Fitting a nanobody to a RimJ/RimL acetyltransferase

This site on a Lachnospiraceae protein N-acetyltransferase of the RimJ/RimL family poses a problem of mixed chemistry. Aromatic and aliphatic side chains lie among charged ones, across helices, loops and strands, so a binder must cover nonpolar surface while leaving polar groups with partners or access to water.

Target sequence: MNHNFVAENDKIRIKPMTDEESEQYRLLRNRKDNAPFFFTSITITKEMQRKWFEKYLCDDSQLMFSIYEKATDAFIGGVSIYGVNTKKGEAEVGRIIIDKEIASGKYYGAQSIELVSEVAKNELGLKSLYASIYSSNIPSLKAFRDAGYKDEEIKDNITKVRIEL

Starting nanobody: EVQVVESGGGLVQPGGSLRLSCAASGFTFTNPNDAMGWYRQAPGNQHERVAIIFSFGFTDYPDSVKGRFTISRDNAKNTGYLQMNSLKSEDTAVYYCATSRDLVDPKSVVYWGQGTQVTVSS

A model of the two together, with the target as the first chain:
Amino acid sequence: MNHNFVAENDKIRIKPMTDEESEQYRLLRNRKDNAPFFFTSITITKEMQRKWFEKYLCDDSQLMFSIYEKATDAFIGGVSIYGVNTKKGEAEVGRIIIDKEIASGKYYGAQSIELVSEVAKNELGLKSLYASIYSSNIPSLKAFRDAGYKDEEIKDNITKVRIEL
Amino acid sequence: EVQVVESGGGLVQPGGSLRLSCAASGFTFTNPNDAMGWYRQAPGNQHERVAIIFSFGFTDYPDSVKGRFTISRDNAKNTGYLQMNSLKSEDTAVYYCATSRDLVDPKSVVYWGQGTQVTVSS
Repeated sequence: MNHNFVAENDKIRIKPMTDEESEQYRLLRNRKDNAPFFFTSITITKEMQRKWFEKYLCDDSQLMFSIYEKATDAFIGGVSIYGVNTKKGEAEVGRIIIDKEIASGKYYGAQSIELVSEVAKNELGLKSLYASIYSSNIPSLKAFRDAGYKDEEIKDNITKVRIEL
Repeated sequence: EVQVVESGGGLVQPGGSLRLSCAASGFTFTNPNDAMGWYRQAPGNQHERVAIIFSFGFTDYPDSVKGRFTISRDNAKNTGYLQMNSLKSEDTAVYYCATSRDLVDPKSVVYWGQGTQVTVSS
């Protein structure tokens, strides 16, 4: 959706993803080390991203955020709240992409999850957030657990995590 | 829990048609990044993607099936379809439906069905 939410800590800032920043996000997403398991061979084209972003701006169920490193003022990736269900007061957190060439080992994944969790609580009035993660994806599980998410269910190599807000 | 079930496979003559169905449960096709795809595997071969459809309507096909296969979806039924026309013996394979709740997320879970056999008699 077209939103104006921002959050920051001492290291990073999150802000609404712009059309220009969606191109930077697309380039990061297309790197082989970031591709999802099923779609690793699918390159997201500029046309696909443009069509997606047009729909995204009109969809009030999802928010995209750009992540900036404050020390350098550099774009370093993105994070999202999506599947917003106002009746249940819940949403999913994901689409976490951090530029590993700039930000590897700086713990920005967990910090980004913390910041979007604050936005979900304070700006969206949500009661909980969740994510579904392959149980073998130890780095992602660690990032969510470090952000205060707890295991809700483990089934068929999938761990679902949740935080109460 | 997310479940994916294929149906509509069978035996068909060369030049014939089949329509495969992929029924999903445990989520809805409401996210802009939701995708449904069809893969096939013949004996001794790697999995080949034969169609993909995104929730925003974008579709993609490899050259081997382009113009013969059409992917579509009915979001109200949480069901995807693969219309296969002008079938050839080379199209004989097990066809798998796959779905992801979010293509953009590098940690996104992909859900696979058990597969449906398509045999094009020579």

Numbering is sequential along each chain and follows no antibody scheme. Initially, the binder's CDR1 and CDR2 loops meet the helical region around target Met48 and Trp52, while CDR3 reaches target Arg95 and the strand carrying Tyr134. Framework residues also touch the target. Every structure and effect on binding described here comes from calculation, with no laboratory measurement behind it. Each mutant is made from, and compared with, the best design so far, called the incumbent.

1. I52V+F58Y+D102G is predicted to leave the stability of the complex about unchanged, so the starting design remains the incumbent. In CDR2, Val52 still touches target Phe39 and Ile42, while Tyr58 keeps target Met48 but loses Lys51. In CDR3, Gly102 gives up packing against target Tyr82 and Arg95, along with the salt bridge to the latter. That bridge may be dispensable, although the other substitutions could mask its loss.

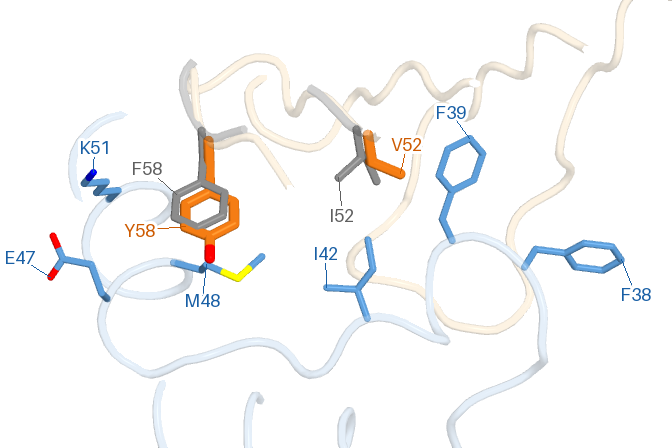
I52V and F58Y near target Phe39, Ile42, Met48 and Lys51, with old side chains gray, new ones orange and target residues blue. These views use one predicted model apiece and draw its polar contacts as dashes; the description keeps to bonds found in a majority of the models.

2. D102W is predicted to destabilize the complex greatly. Tryptophan cannot reproduce the aspartate's salt bridge to target Arg95, and the mutant has no reliable modelled pose from which to read new contacts. Since the glycine-containing mutant tolerates losing that charge, excess bulk is the likelier cause.

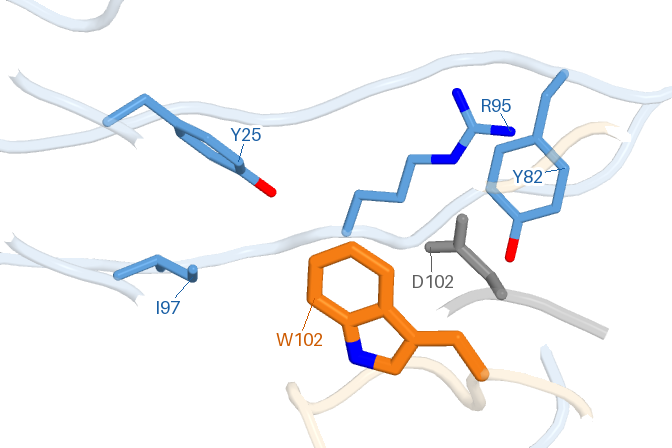
D102W with target Tyr25, Tyr82, Arg95 and Ile97.

3. P32L+T59I+V104L is predicted to stabilize the complex and becomes the incumbent, carrying all three substitutions forward. In CDR1, Leu32 keeps proline's contacts with target Trp52 and Gln62 and adds Lys55, Tyr56 and Asp59. In CDR3, Leu104 exchanges target Arg95 for Ile44 and Trp52, and its backbone hydrogen-bonds to target Arg29. Binder position 59, in CDR2, has no persistent contact either way. The leucines plausibly cover more nonpolar surface, but this mutant cannot apportion the credit.

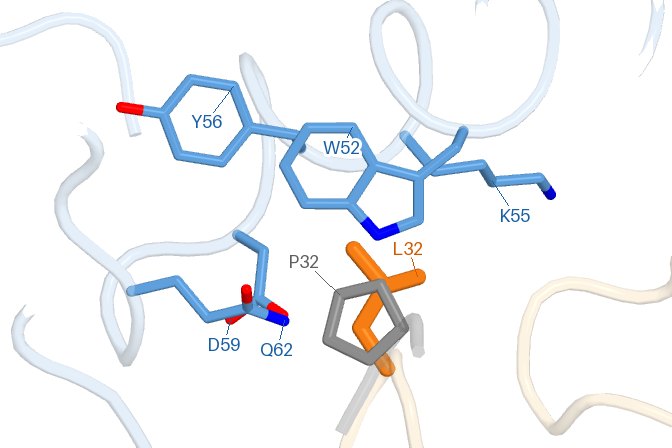
P32L among target Trp52, Lys55, Tyr56, Asp59 and Gln62.

4. For N33Q+V109K+Y111D, the prediction is a strongly destabilized complex. Gln33 in CDR1 retains a hydrogen bond to target Gln62 but loses those to Trp52 and Arg95. In CDR3, Val109 lies against target Ser132, Ile133, Tyr134 and Ile158; lysine keeps only Ile158, which the binder's Asp111 no longer reaches. Charges probably suit this largely nonpolar strand patch poorly, though the lost hydrogen bonds may matter too.

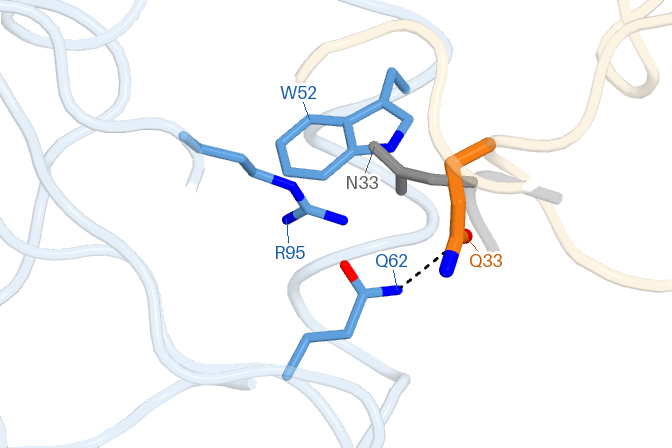
N33Q beside target Trp52, Gln62 and Arg95.

5. S55N is predicted to stabilize the complex and joins the incumbent. Neither serine nor asparagine at this CDR2 position holds a lasting contact with the target, so direct contacts do not explain the gain. The comparisons that follow use this design's model, in which some contacts differ from earlier ones.

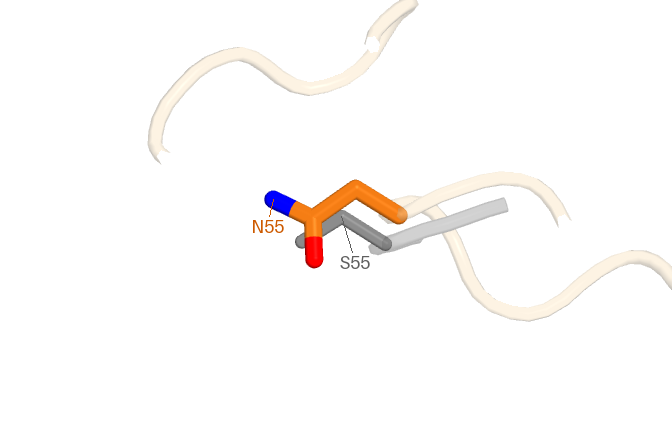
S55N, with no target residue near enough to draw.

6. N31S+K107N+V109I is predicted to destabilize the complex. Ser31 in CDR1 loses asparagine's hydrogen bond to the backbone of target Gly83. In CDR3, Asn107 forms one to target Asn137, which lysine only grazes, and Ile109 keeps all of valine's partners. The lost CDR1 bond is a possible cause, and gaining a hydrogen bond elsewhere evidently does not guarantee improvement.

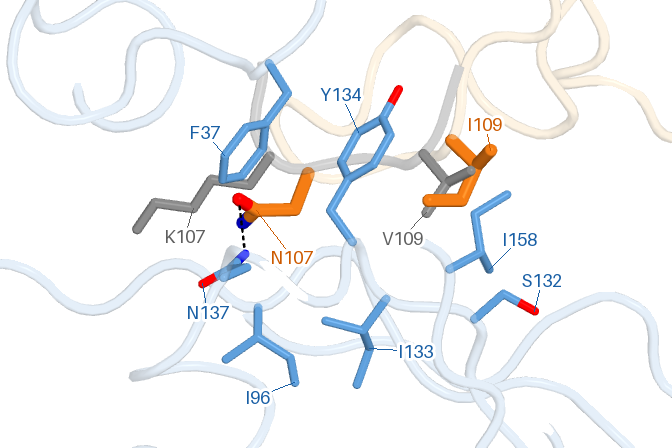
V109I and K107N near target Ser132, Ile133, Tyr134, Asn137 and Ile158.

7. The reversion L32P is predicted to destabilize the complex sharply. Where leucine touches target Lys55, Tyr56, Asp59 and Gln62, proline reaches only Asp59. This single substitution isolates the value of binder Leu32, probably reflecting its longer reach, although proline also restricts the loop's backbone.

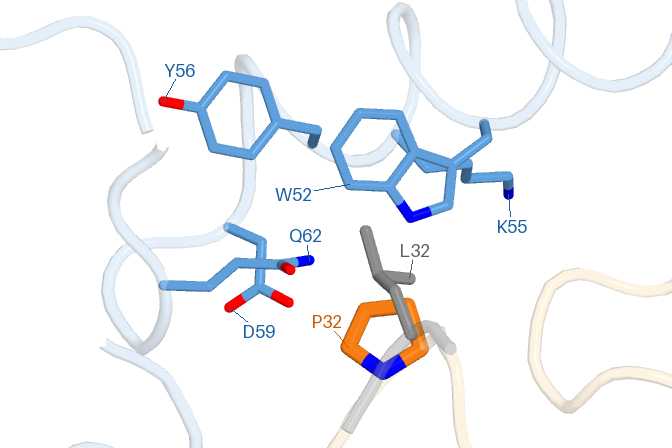
L32P with target Trp52, Lys55, Tyr56, Asp59 and Gln62.

8. With L32P+I59T+L104V, a large destabilization is predicted. Pro32 loses target Lys55 and Tyr56, and binder position 59 remains out of contact. The pose shifts, and Val104 leaves target Ile42 and Ile44 for Tyr25 and a hydrogen bond from its own backbone to target Arg29. Because L32P alone is already very costly, the contribution of binder Leu104 stays unresolved.

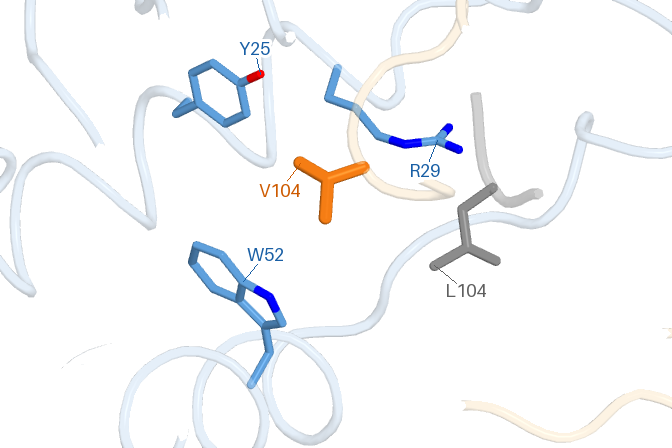
L104V near target Tyr25, Arg29 and Trp52, with the old binder superimposed on the new pose.

9. R101K+V109S+Y111R, all in CDR3, is predicted to destabilize the complex greatly. Lys101 preserves the salt bridge to target Glu92 but loses arginine's packing against Tyr82. Ser109 retains only target Tyr134, while Arg111 keeps target Ile158 and adds a hydrogen bond to the backbone of Asp156. The binder also moves. Preserving a charge pair seems insufficient when the surrounding packing thins.

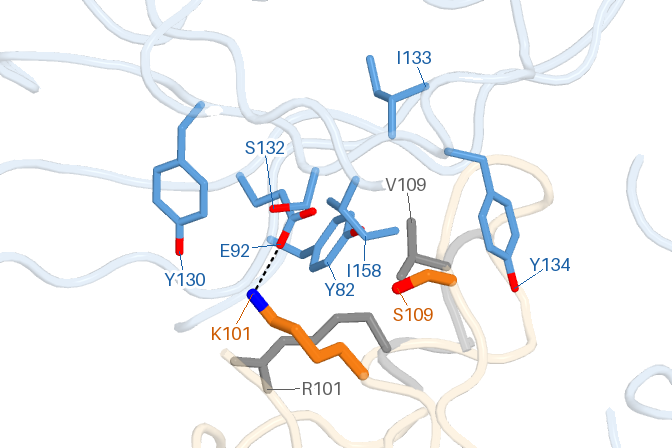
V109S and R101K with target Tyr82, Glu92, Ser132, Tyr134 and Ile158.

10. N31S+N33P+V109I destabilizes the complex in the prediction. Ser31 hydrogen-bonds to target Asp59 and Gln62 instead of Gly83. Pro33 still touches target Trp52 but loses the hydrogen bond to it and the contact with Arg95. Ile109 again preserves its partners. In the shifted pose, binder Leu32 leaves target Lys55, Tyr56 and Asp59, which suggests that the trouble lies in CDR1.

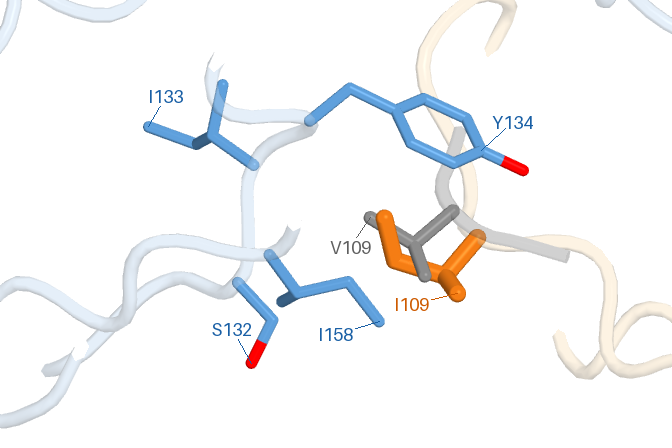
V109I against target Ser132, Ile133, Tyr134 and Ile158.

11. F54R is predicted to destabilize the complex severely. Both side chains touch target Met48 from CDR2, but with arginine the binder moves, losing contacts from Asn31 to target Gly83 and from Leu32 to target Tyr56. Methionine's nonpolar, polarizable side chain generally pairs well with an aromatic ring, and a flexible, charged replacement probably fits it poorly.

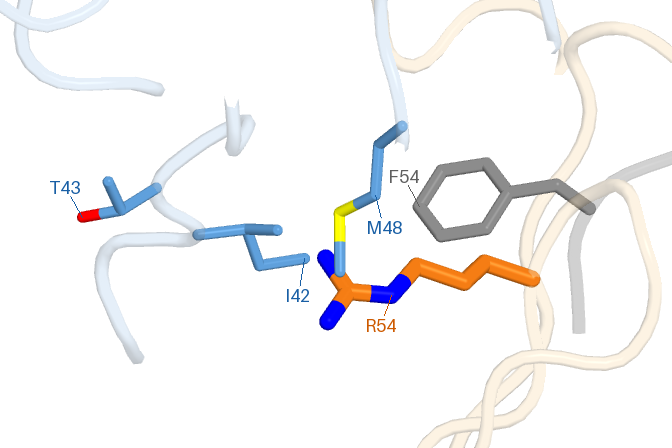
F54R near target Ile42, Thr43 and Met48.

12. Destabilization is predicted for N33P+N55S+L103F. Pro33 keeps its packing against target Trp52 and Arg95 but lacks the hydrogen bond, and Ser55, still out of contact, undoes an earlier gain. In CDR3, Leu103 only brushes target Thr40 and Ser41, whereas Phe103 settles against target Ile44 and Trp52 and bonds through its backbone to Arg29. The pose changes, and any of these substitutions could contribute to the loss.

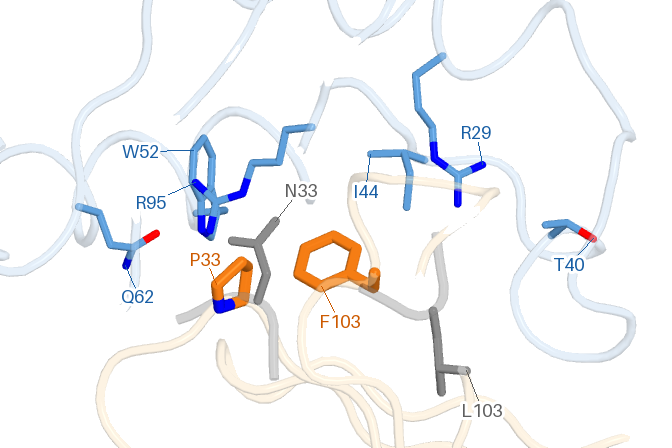
N33P and L103F with target Arg29, Ile44, Trp52 and Arg95.

13. V109W is predicted to destabilize the complex strongly. Tryptophan still meets target Ser132, Tyr134 and Ile158 but loses Ile133. The binder shifts, and its Glu1 gives up a salt bridge to target Lys155. The strand patch appears to select for size as well as nonpolar character, with too little room for an indole ring.

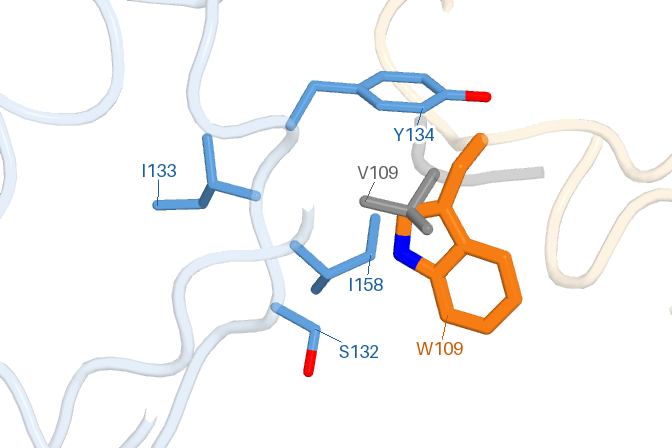
V109W against target Ser132, Ile133, Tyr134 and Ile158.

14. F54P brings a large predicted destabilization of the complex. Proline loses the contact with target Met48, and the displaced binder also loses its bonds to target Lys155 and Gly83. Proline may distort CDR2, but together with F54R this result suggests that the phenyl ring helps hold the binder in place.

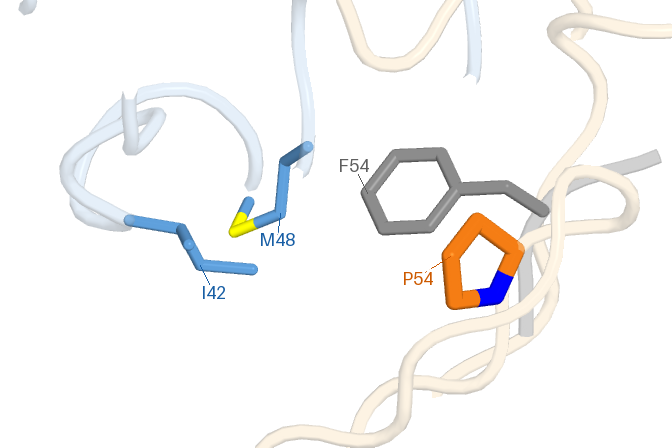
F54P beside target Ile42 and Met48.

15. F56N+D60V+V110F is predicted to destabilize the complex greatly. In CDR2, Phe56 rests against target Lys51 and Trp52, whereas asparagine only skims Trp52 and Lys55. Val60 loses aspartate's contact with target Ile42. In CDR3, Phe110 keeps its backbone hydrogen bond to target Tyr134 and adds packing against Phe39 and Thr40. The added ring apparently cannot offset the CDR2 losses, though the effects are not separated.

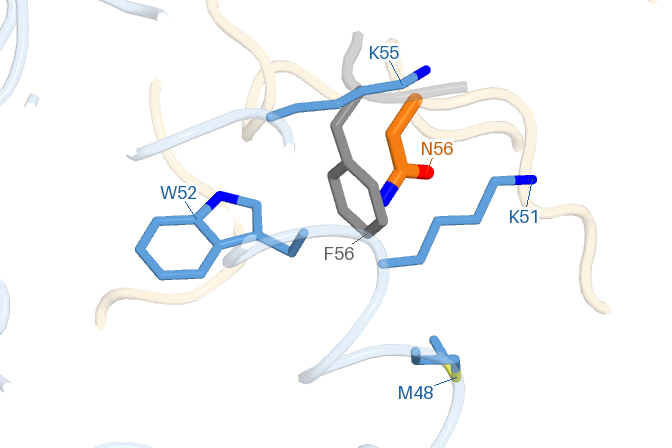
F56N among target Met48, Lys51, Trp52 and Lys55.

16. L103H is predicted to destabilize the complex. Histidine trades leucine's glancing contact with target Thr40 and Ser41 for packing against Trp52, and its backbone bonds to target Arg29. Meanwhile the pose shifts and binder Leu32 loses target Asp59 and Gln62. As with phenylalanine here, drawing this residue toward target Trp52 may come at the expense of CDR1.

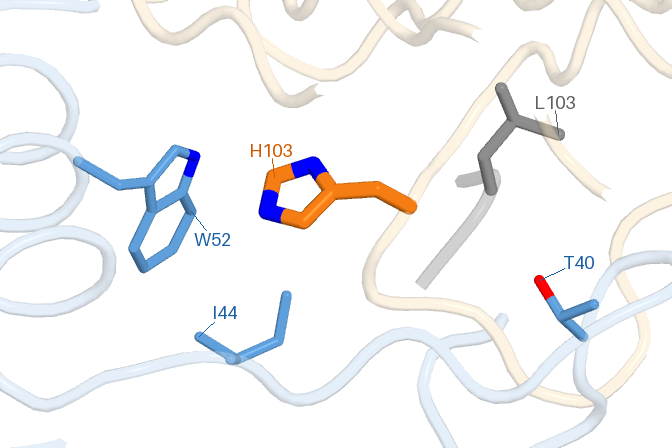
L103H near target Thr40, Ile44 and Trp52.

17. For L32R, the complex is predicted to be strongly destabilized. Arginine keeps none of leucine's packing against target Lys55, Tyr56, Asp59 and Gln62, and the binder changes position. No salt bridge forms with target Asp59, so a nearby opposite charge seems a poor guide to what this surface accepts.

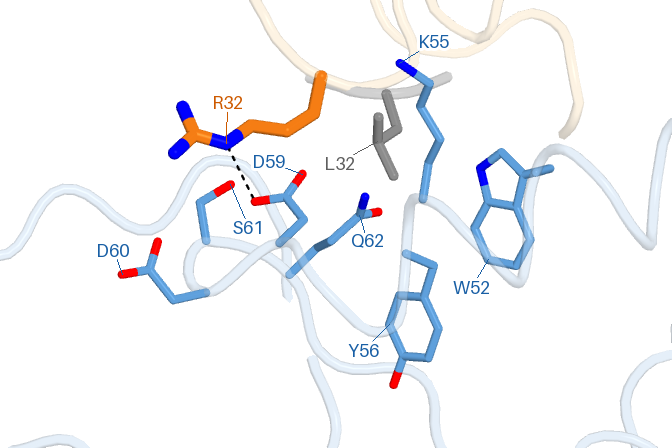
L32R with target Trp52, Lys55, Tyr56, Asp59 and Gln62.

18. L32Y is predicted to destabilize the complex, though less than proline or arginine does. Tyrosine leaves leucine's partners for target Tyr82 and Gly83, and binder Asn31 loses its hydrogen bond to that glycine. The ring may recover some packing while being the wrong shape for leucine's niche.

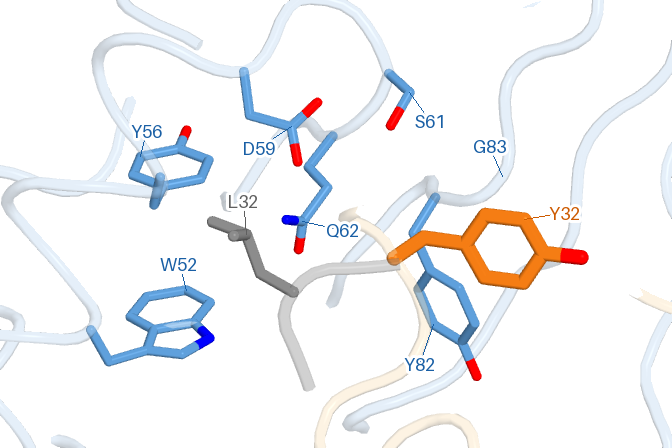
L32Y near target Tyr56, Asp59, Gln62, Tyr82 and Gly83.

The best design is mutant 5, which carries P32L+S55N+T59I+V104L. It is predicted to form a much more stable complex than the starting nanobody, and its interface is modelled with confidence.

Final sequence: EVQVVESGGGLVQPGGSLRLSCAASGFTFTNLNDAMGWYRQAPGNQHERVAIIFNFGFIDYPDSVKGRFTISRDNAKNTGYLQMNSLKSEDTAVYYCATSRDLLDPKSVVYWGQGTQVTVSS

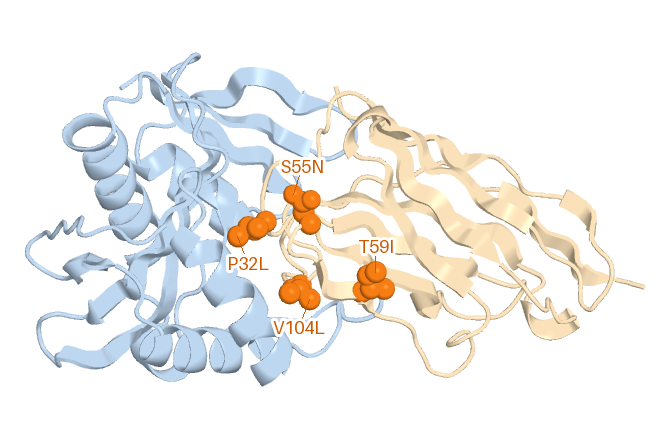
The whole final complex, with the target pale blue, the binder pale orange and side chains that differ from the start as orange spheres.

The predictions favor nonpolar side chains of matched size at three binder positions: leucine at 32 against target Lys55, Tyr56, Asp59 and Gln62; phenylalanine at 54 against target Met48; and a compact branched residue such as valine at 109 against target Ser132, Ile133, Tyr134 and Ile158. They also favor binder Asn55, for reasons the contacts leave open.

Evidence from combined substitutions more tentatively supports the hydrogen bonds of binder Asn31 and Asn33, the ring of Phe56 beside target Trp52, Leu104 against target Ile42 and Ile44, and Arg101 meeting both target Tyr82 and Glu92. On the binder, the predictions disfavor arginine or proline at 32 and 54, tyrosine at 32, tryptophan at 102 or 109, histidine at 103, and probably polar side chains at 109. New contacts are not expected to pay when they pull CDR1 away from its partners.